How does a small helical protein hold on to a surface that is partly greasy and partly charged? At this site on cellulose synthase subunit D from Azospirillaceae, a helix exposes leucine, valine and phenylalanine, while nearby loops offer acidic side chains and backbone hydrogen-bonding groups. A binder has to bury the nonpolar parts without stranding the polar ones.

The target sequence: MFEKMLFNKRPTVPSLDEGSVRTLAHFVSHSCSPQWRTLLAVLTQDVALLLDLPEAQTRFYRTVGTRLADVTPLPPCTSLSEVQMAASVLWREIGWGWVEFTDAGNVLHITHGAYPVPMLPDQPAEMPSWLAHVLEGTYSRWLQQLGGDGLVARWRNLDAEAGTPFLFDVGRFEEV

The starting binder, 64 residues long: GEEEKARIAARAKEVAEQVMPGYEARIRKERRELSEEEFEEFYEEYNGRFEQYYDAAYEMLAAQ

Here is the predicted structure of the unmutated complex.
Amino acid sequence: MFEKMLFNKRPTVPSLDEGSVRTLAHFVSHSCSPQWRTLLAVLTQDVALLLDLPEAQTRFYRTVGTRLADVTPLPPCTSLSEVQMAASVLWREIGWGWVEFTDAGNVLHITHGAYPVPMLPDQPAEMPSWLAHVLEGTYSRWLQQLGGDGLVARWRNLDAEAGTPFLFDVGRFEEV
Amino acid sequence: GEEEKARIAARAKEVAEQVMPGYEARIRKERRELSEEEFEEFYEEYNGRFEQYYDAAYEMLAAQ
């Protein structure tokens, strides 16, 4: 009853930011695949047991991301808009969400939302830091392939809740 | 009809759970671990977000 005006209006989603709307649109359009959720949660927990040091884990996942970029290279791109579009096609094909590149003048920001969050049954989700590090590798390698020698992507919002878009800065940083 | 609304509602719940992964498990964990006052403050904010996402997902699905 109360939604009569809302039914006839263009949808407005109060208080939701643009990233949340894009994330909802992604999940409305893509079925979540349960085949891999629990398996990836168990696998990444086992990696943490085998690679005791956090730096070793980060390096391993960055290497995975580098290899992902090598097997799925972007086509030649001449602008950030073209890079965003090409990467978006690949992410959409595998259901890994959406990406936005923002040029802030002296730094490039990458926002990646609607990524998968593997979970154990009946457990709270944890931020999939392993996937953030994979994406560090993938974005860094794609940028290198497109002429950005020495540029790396680094994940910055480590304290965010699982499901929150990853925020990366691109620059020349001291560590691998 | 009512069957279609029920399907859209179930799908919207799944979508909201993708945006806020582990929603029910998180509530169970915090209910165990927080004081009653702390839990009510947490729940008001956390469930409020979930309902926002659910309503938005429902509208998107219903518009299809």

Structures and effects on binding were all computed with a model, and none was measured. Each round tested a mutation in the parent sequence, meaning the best binder up to that point.

## Round 1: position 28

With lysine in place of Arg28, in the binder's second helix, predicted affinity was essentially unchanged. Arginine had formed a salt bridge with target Asp122, whereas lysine found no stable partner. That bridge apparently contributed little, and the parent sequence stayed.

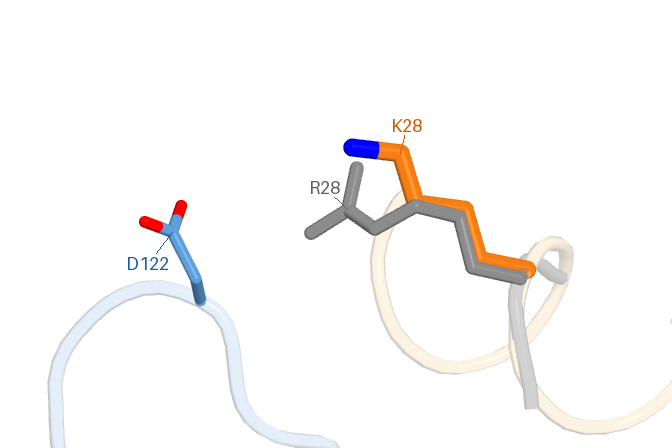
Lysine (orange) in place of Arg28 (gray), with target Asp122 (blue). In every panel, a dashed line is a polar contact in that particular model; a bond that most other predictions lack is treated as absent in the text.

## Round 2: position 19

Alanine in place of Val19, in the first helix, increased predicted affinity greatly. Valine had rested against target Thr23, Leu24 and Phe27; alanine reached only Phe27. However, binder Val15 now met target Leu24, and binder Tyr53 packed against and hydrogen-bonded to target Ser20. The smaller side chain probably let its neighbors settle closer. This variant became the parent sequence.

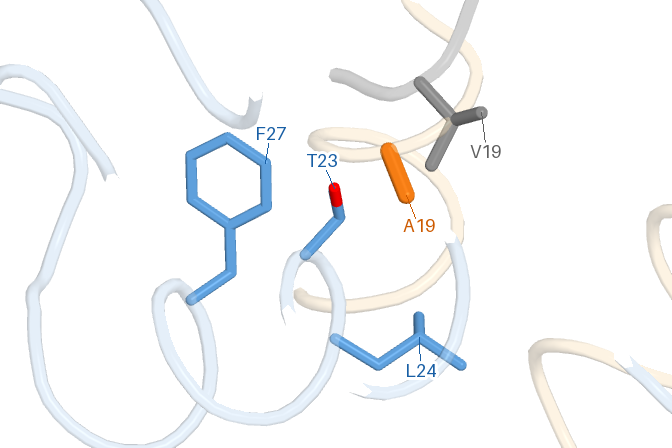
Alanine in place of Val19, with target Thr23, Leu24 and Phe27.

## Round 3: position 21

Leucine in place of Pro21, in the loop after the first helix, gave much lower predicted affinity. Both residues touched target Val117, Met119 and Ala125, but only proline reached Ala162 and Gly163. The binder shifted, gaining a backbone hydrogen bond to target Ala162 while losing its Ala25 contacts and Arg28 salt bridge. Proline's compact, rigid ring may have held the loop in register, and it stayed.

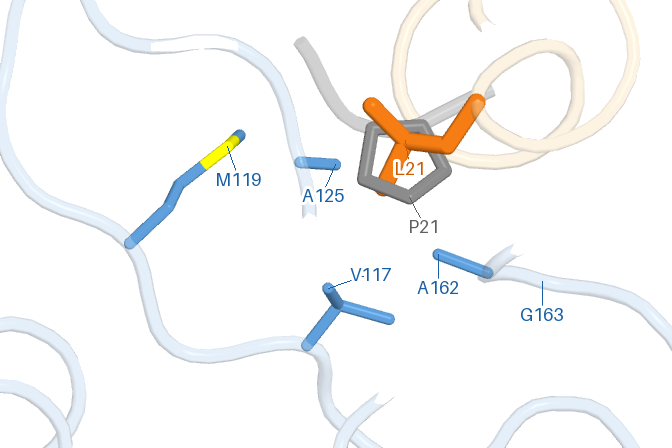
Leucine in place of Pro21, with target Val117, Met119, Ala125, Ala162 and Gly163.

## Round 4: position 25

Predicted affinity increased with tryptophan in place of Ala25, in the second helix. Alanine had touched target Gln123 and Pro124, and tryptophan extended that coverage to Asp122. Binder Pro21 and Lys29 gave up some packing, but a broad ring lying along the target loop seemingly outweighed the loss. The parent sequence now carried both Ala19 and Trp25.

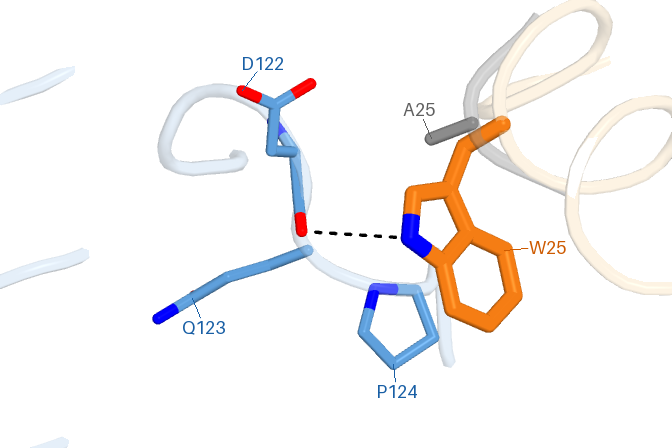
Tryptophan in place of Ala25, with target Asp122, Gln123 and Pro124.

## Round 5: position 56

Tryptophan in place of Ala56, in the third helix, decreased predicted affinity sharply. Alanine had only grazed target Leu16 and Leu24. The variant could not be placed reliably on the target, so crowding by the large ring was only a likely explanation. It was discarded.

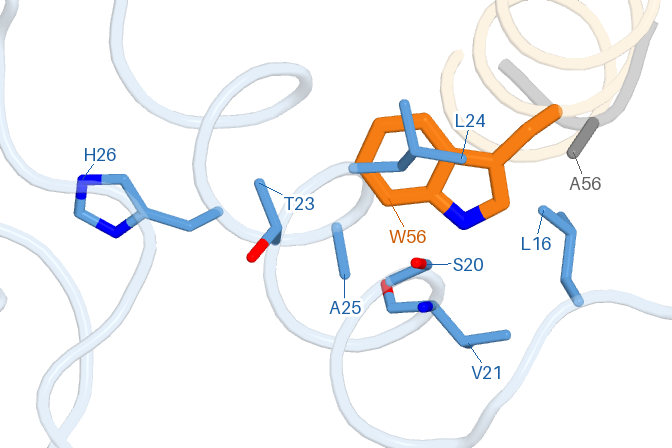
Tryptophan in place of Ala56, overlaid on the parent's pose, with the target around Leu16 and Leu24.

## Round 6: position 56

With glycine in place of Ala56, predicted affinity was also far lower. Again no trustworthy binding arrangement emerged. Crowding could not account for this, but glycine removes the methyl group and tends to destabilize helices. Alanine stayed, perhaps because it both fitted a tight space and supported the helix.

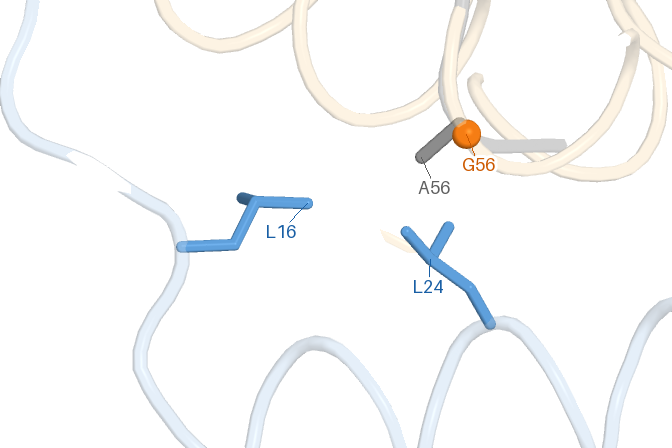
Glycine in place of Ala56, overlaid on the parent's pose, with target Leu16 and Leu24.

## Round 7: position 52

A large decrease in predicted affinity followed from tryptophan in place of Gln52, in the third helix. Glutamine had touched target Val13 and Leu16 and hydrogen-bonded to the backbone of Pro14. Tryptophan kept only Leu16, and binder Val15 and Ala19 lost packing too. A slender, polar side chain seemed better suited to this loop, and glutamine remained.

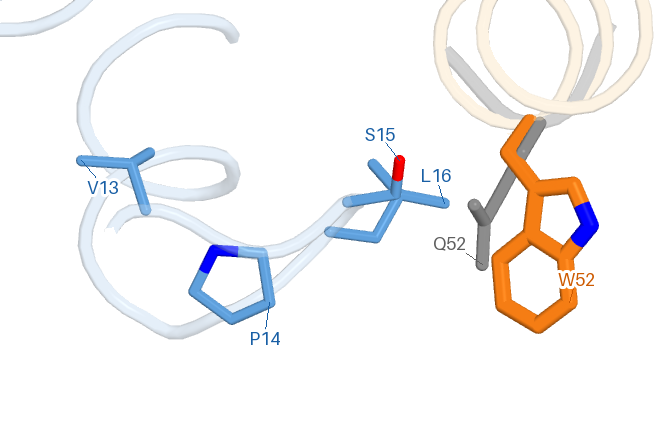
Tryptophan in place of Gln52, with target Val13, Pro14, Ser15 and Leu16.

## Round 8: position 53

Arginine in place of Tyr53, next along that helix, lowered predicted affinity greatly. Tyrosine had lain against target Leu16, Ser20 and Leu24, hydrogen-bonding to the serine. The variant's placement was too uncertain to interpret, although burying a charge between leucines would plausibly be costly. Tyrosine was retained.

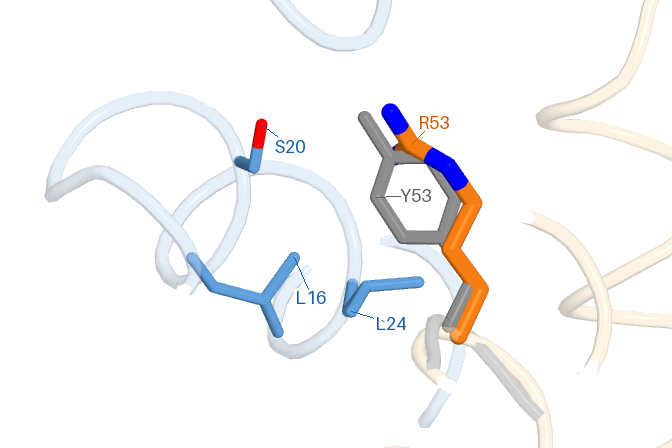
Arginine in place of Tyr53, overlaid on the parent's pose, with target Leu16, Ser20 and Leu24.

## Round 9: position 61

Predicted affinity was lower with asparagine in place of Leu61, near the end of the third helix. Leucine had packed against target Val28, which asparagine scarcely reached. A short amide was presumably poor cover for a nonpolar side chain, and the mutation was dropped.

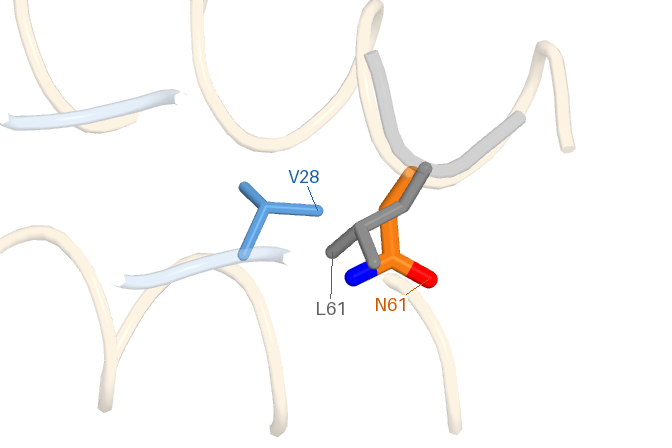
Asparagine in place of Leu61, with target Val28.

## Round 10: position 49

Tyrosine in place of Arg49, in the third helix, decreased predicted affinity. The salt bridge to target Glu161 gave way to packing against Val13 and Pro14, and binder Ala19 lost touch with target Phe27. The new packing apparently did not repay those losses, so arginine stayed.

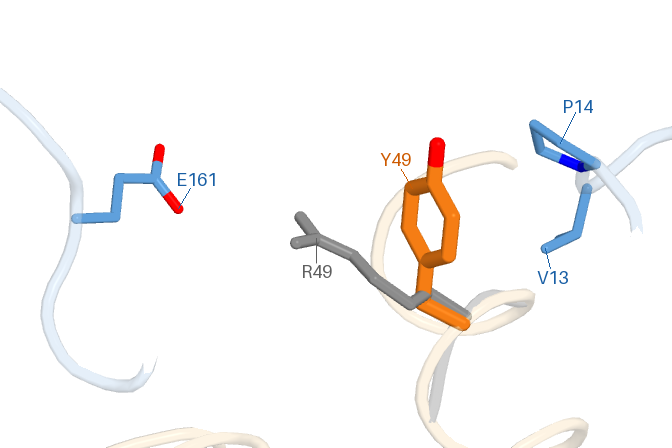
Tyrosine in place of Arg49, with target Val13, Pro14 and Glu161.

## Round 11: position 25

With leucine in place of Trp25, predicted affinity decreased. Of target Asp122, Gln123 and Pro124, leucine reached only the glutamine, and binder Arg28 lost its salt bridge. Since that bridge had seemed dispensable, reduced coverage of the loop was the likelier cause. Tryptophan remained.

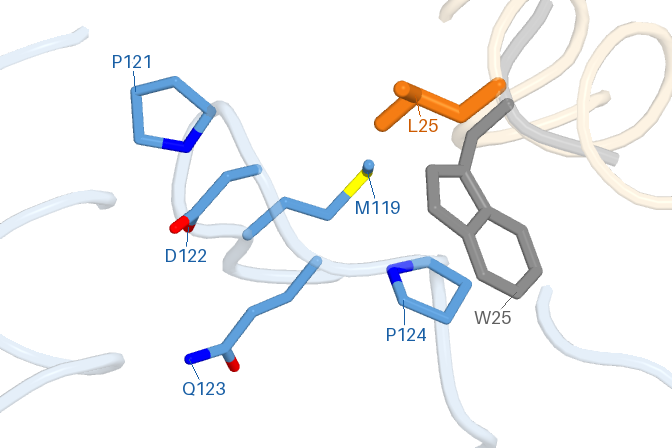
Leucine in place of Trp25, with target Met119 and Pro121 through Pro124.

## Round 12: position 46

Asparagine in place of Tyr46, in the third helix, gave lower predicted affinity. Tyrosine had merely brushed target Glu161, and asparagine made no lasting contact. Yet the salt bridge from binder Arg49 to Glu161 disappeared, suggesting that the ring had helped position the arginine. The parent sequence stood.

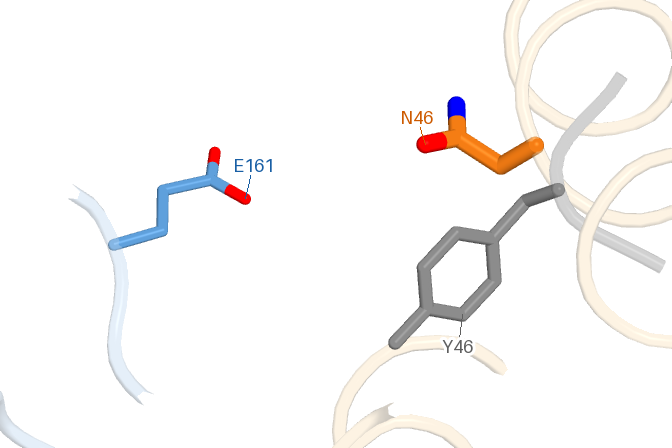
Asparagine in place of Tyr46, with target Glu161.

## Round 13: position 61

Predicted affinity decreased steeply with phenylalanine in place of Leu61. The ring still met target Val28, but binder Arg11 lost its hydrogen bond to that residue's backbone, and binder Trp25 lost target Asp122. The extra bulk may have nudged the binder out of alignment, so leucine was kept.

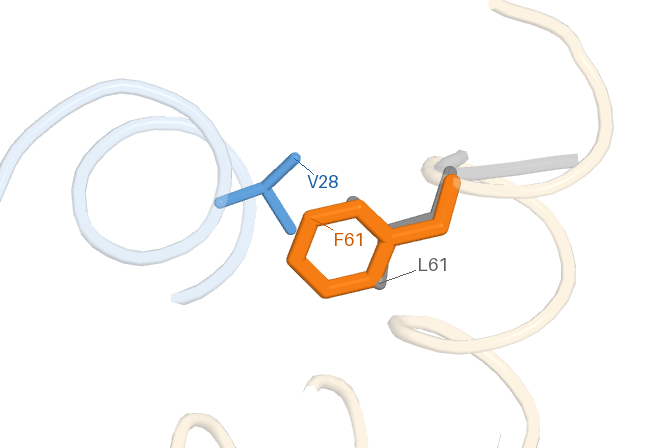
Phenylalanine in place of Leu61, with target Val28.

## Round 14: position 25

Methionine in place of Trp25 lowered predicted affinity. It retained target Asp122 and Gln123 but missed Pro124. Like leucine, it probably lacked the broad face needed to cover this stretch well, and it was not adopted.

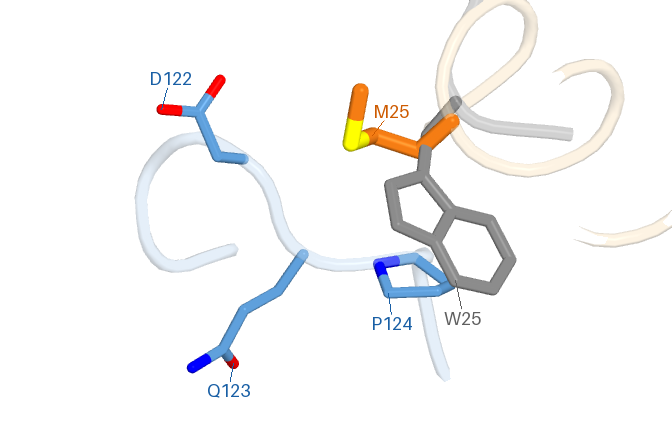
Methionine in place of Trp25, with target Asp122, Gln123 and Pro124.

## Round 15: position 19

With valine in place of Ala19, restoring the original residue, predicted affinity was lower. Valine added target Leu24 to the Phe27 contact, but binder Val15 lost Leu24 and binder Tyr53 lost target Ser20. This mirrored round 2, supporting the idea that valine acted as a wedge. Alanine stayed.

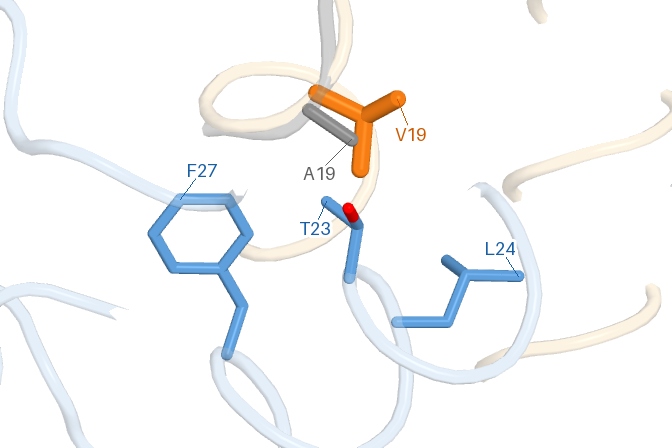
Valine in place of Ala19, with target Thr23, Leu24 and Phe27.

## Round 16: position 60

Tyrosine in place of Met60, in the third helix, left predicted affinity much lower. Methionine had spanned the target's Leu24, Ala25 and Val28, while tyrosine touched only Val28. Binder Val15, Ala19 and Trp25 also lost contacts. A flexible chain likely followed this surface better than a rigid ring, and methionine remained.

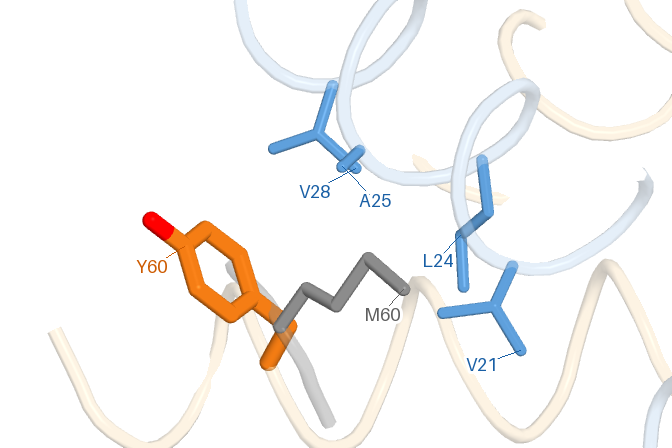
Tyrosine in place of Met60, with target Val21, Leu24, Ala25 and Val28.

## Round 17: position 61

Isoleucine in place of Leu61 made no appreciable difference to predicted affinity. Both packed against target Val28. Taken with asparagine and phenylalanine, this suggested a preference for a medium-sized aliphatic side chain. The parent sequence was unchanged.

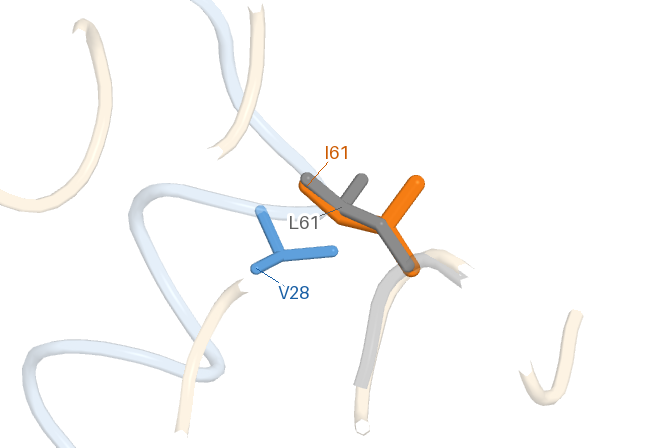
Isoleucine in place of Leu61, with target Val28.

## Round 18: position 53

Predicted affinity decreased with isoleucine in place of Tyr53. It kept target Leu24 but lost Leu16 and Ser20, hydrogen bond included, and binder Val15 and Met60 also shed contacts. Nonpolar character alone seemed insufficient without tyrosine's reach and hydroxyl, so tyrosine stayed.

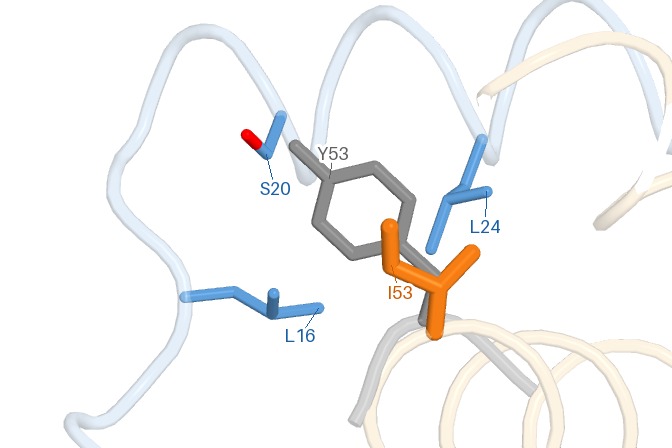
Isoleucine in place of Tyr53, with target Leu16, Ser20 and Leu24.

## What this target wants

The best design came from round 4, with alanine in place of Val19 and tryptophan in place of Ala25. Its interface was modelled with confidence, and its predicted affinity was far higher than at the start.

The final sequence: GEEEKARIAARAKEVAEQAMPGYEWRIRKERRELSEEEFEEFYEEYNGRFEQYYDAAYEMLAAQ

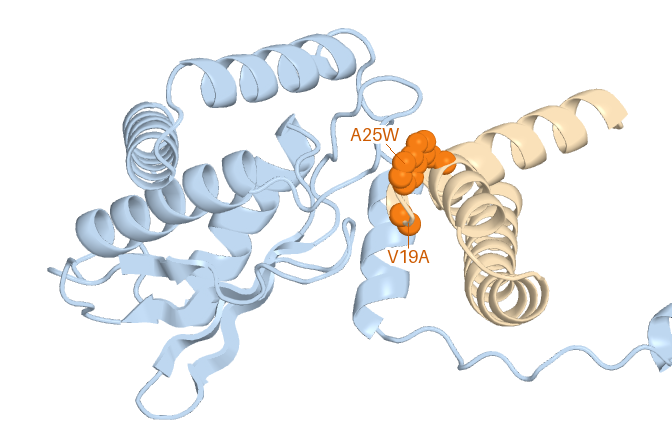
The final complex, with the target pale blue, the binder pale orange and the mutated side chains as orange spheres.

Against the target helix bearing Leu24, Phe27 and Val28, the predictions favored a close nonpolar fit: small alanines at binder positions 19 and 56, flexible methionine at 60, and leucine or isoleucine at 61. Binder Tyr53 added an aromatic face and a hydrogen bond to target Ser20. Binder Arg11, Val15 and Gln18 also contacted this region but were never varied.

At the target's loops, the predictions favored compact proline at binder position 21, a broad tryptophan at 25, and glutamine at 52 to meet the backbone of target Pro14. They also favored binder Arg49, apparently supported by Tyr46, pairing with target Glu161, while the salt bridge to Asp122 mattered little.

They disfavored extra bulk at binder positions 19, 21, 52, 56, 60 and 61, glycine at 56, arginine or isoleucine at 53, and a short polar side chain at 46 or 61. Above all, they favored side chains that fitted their own spot while leaving their neighbors' contacts with the target helix intact.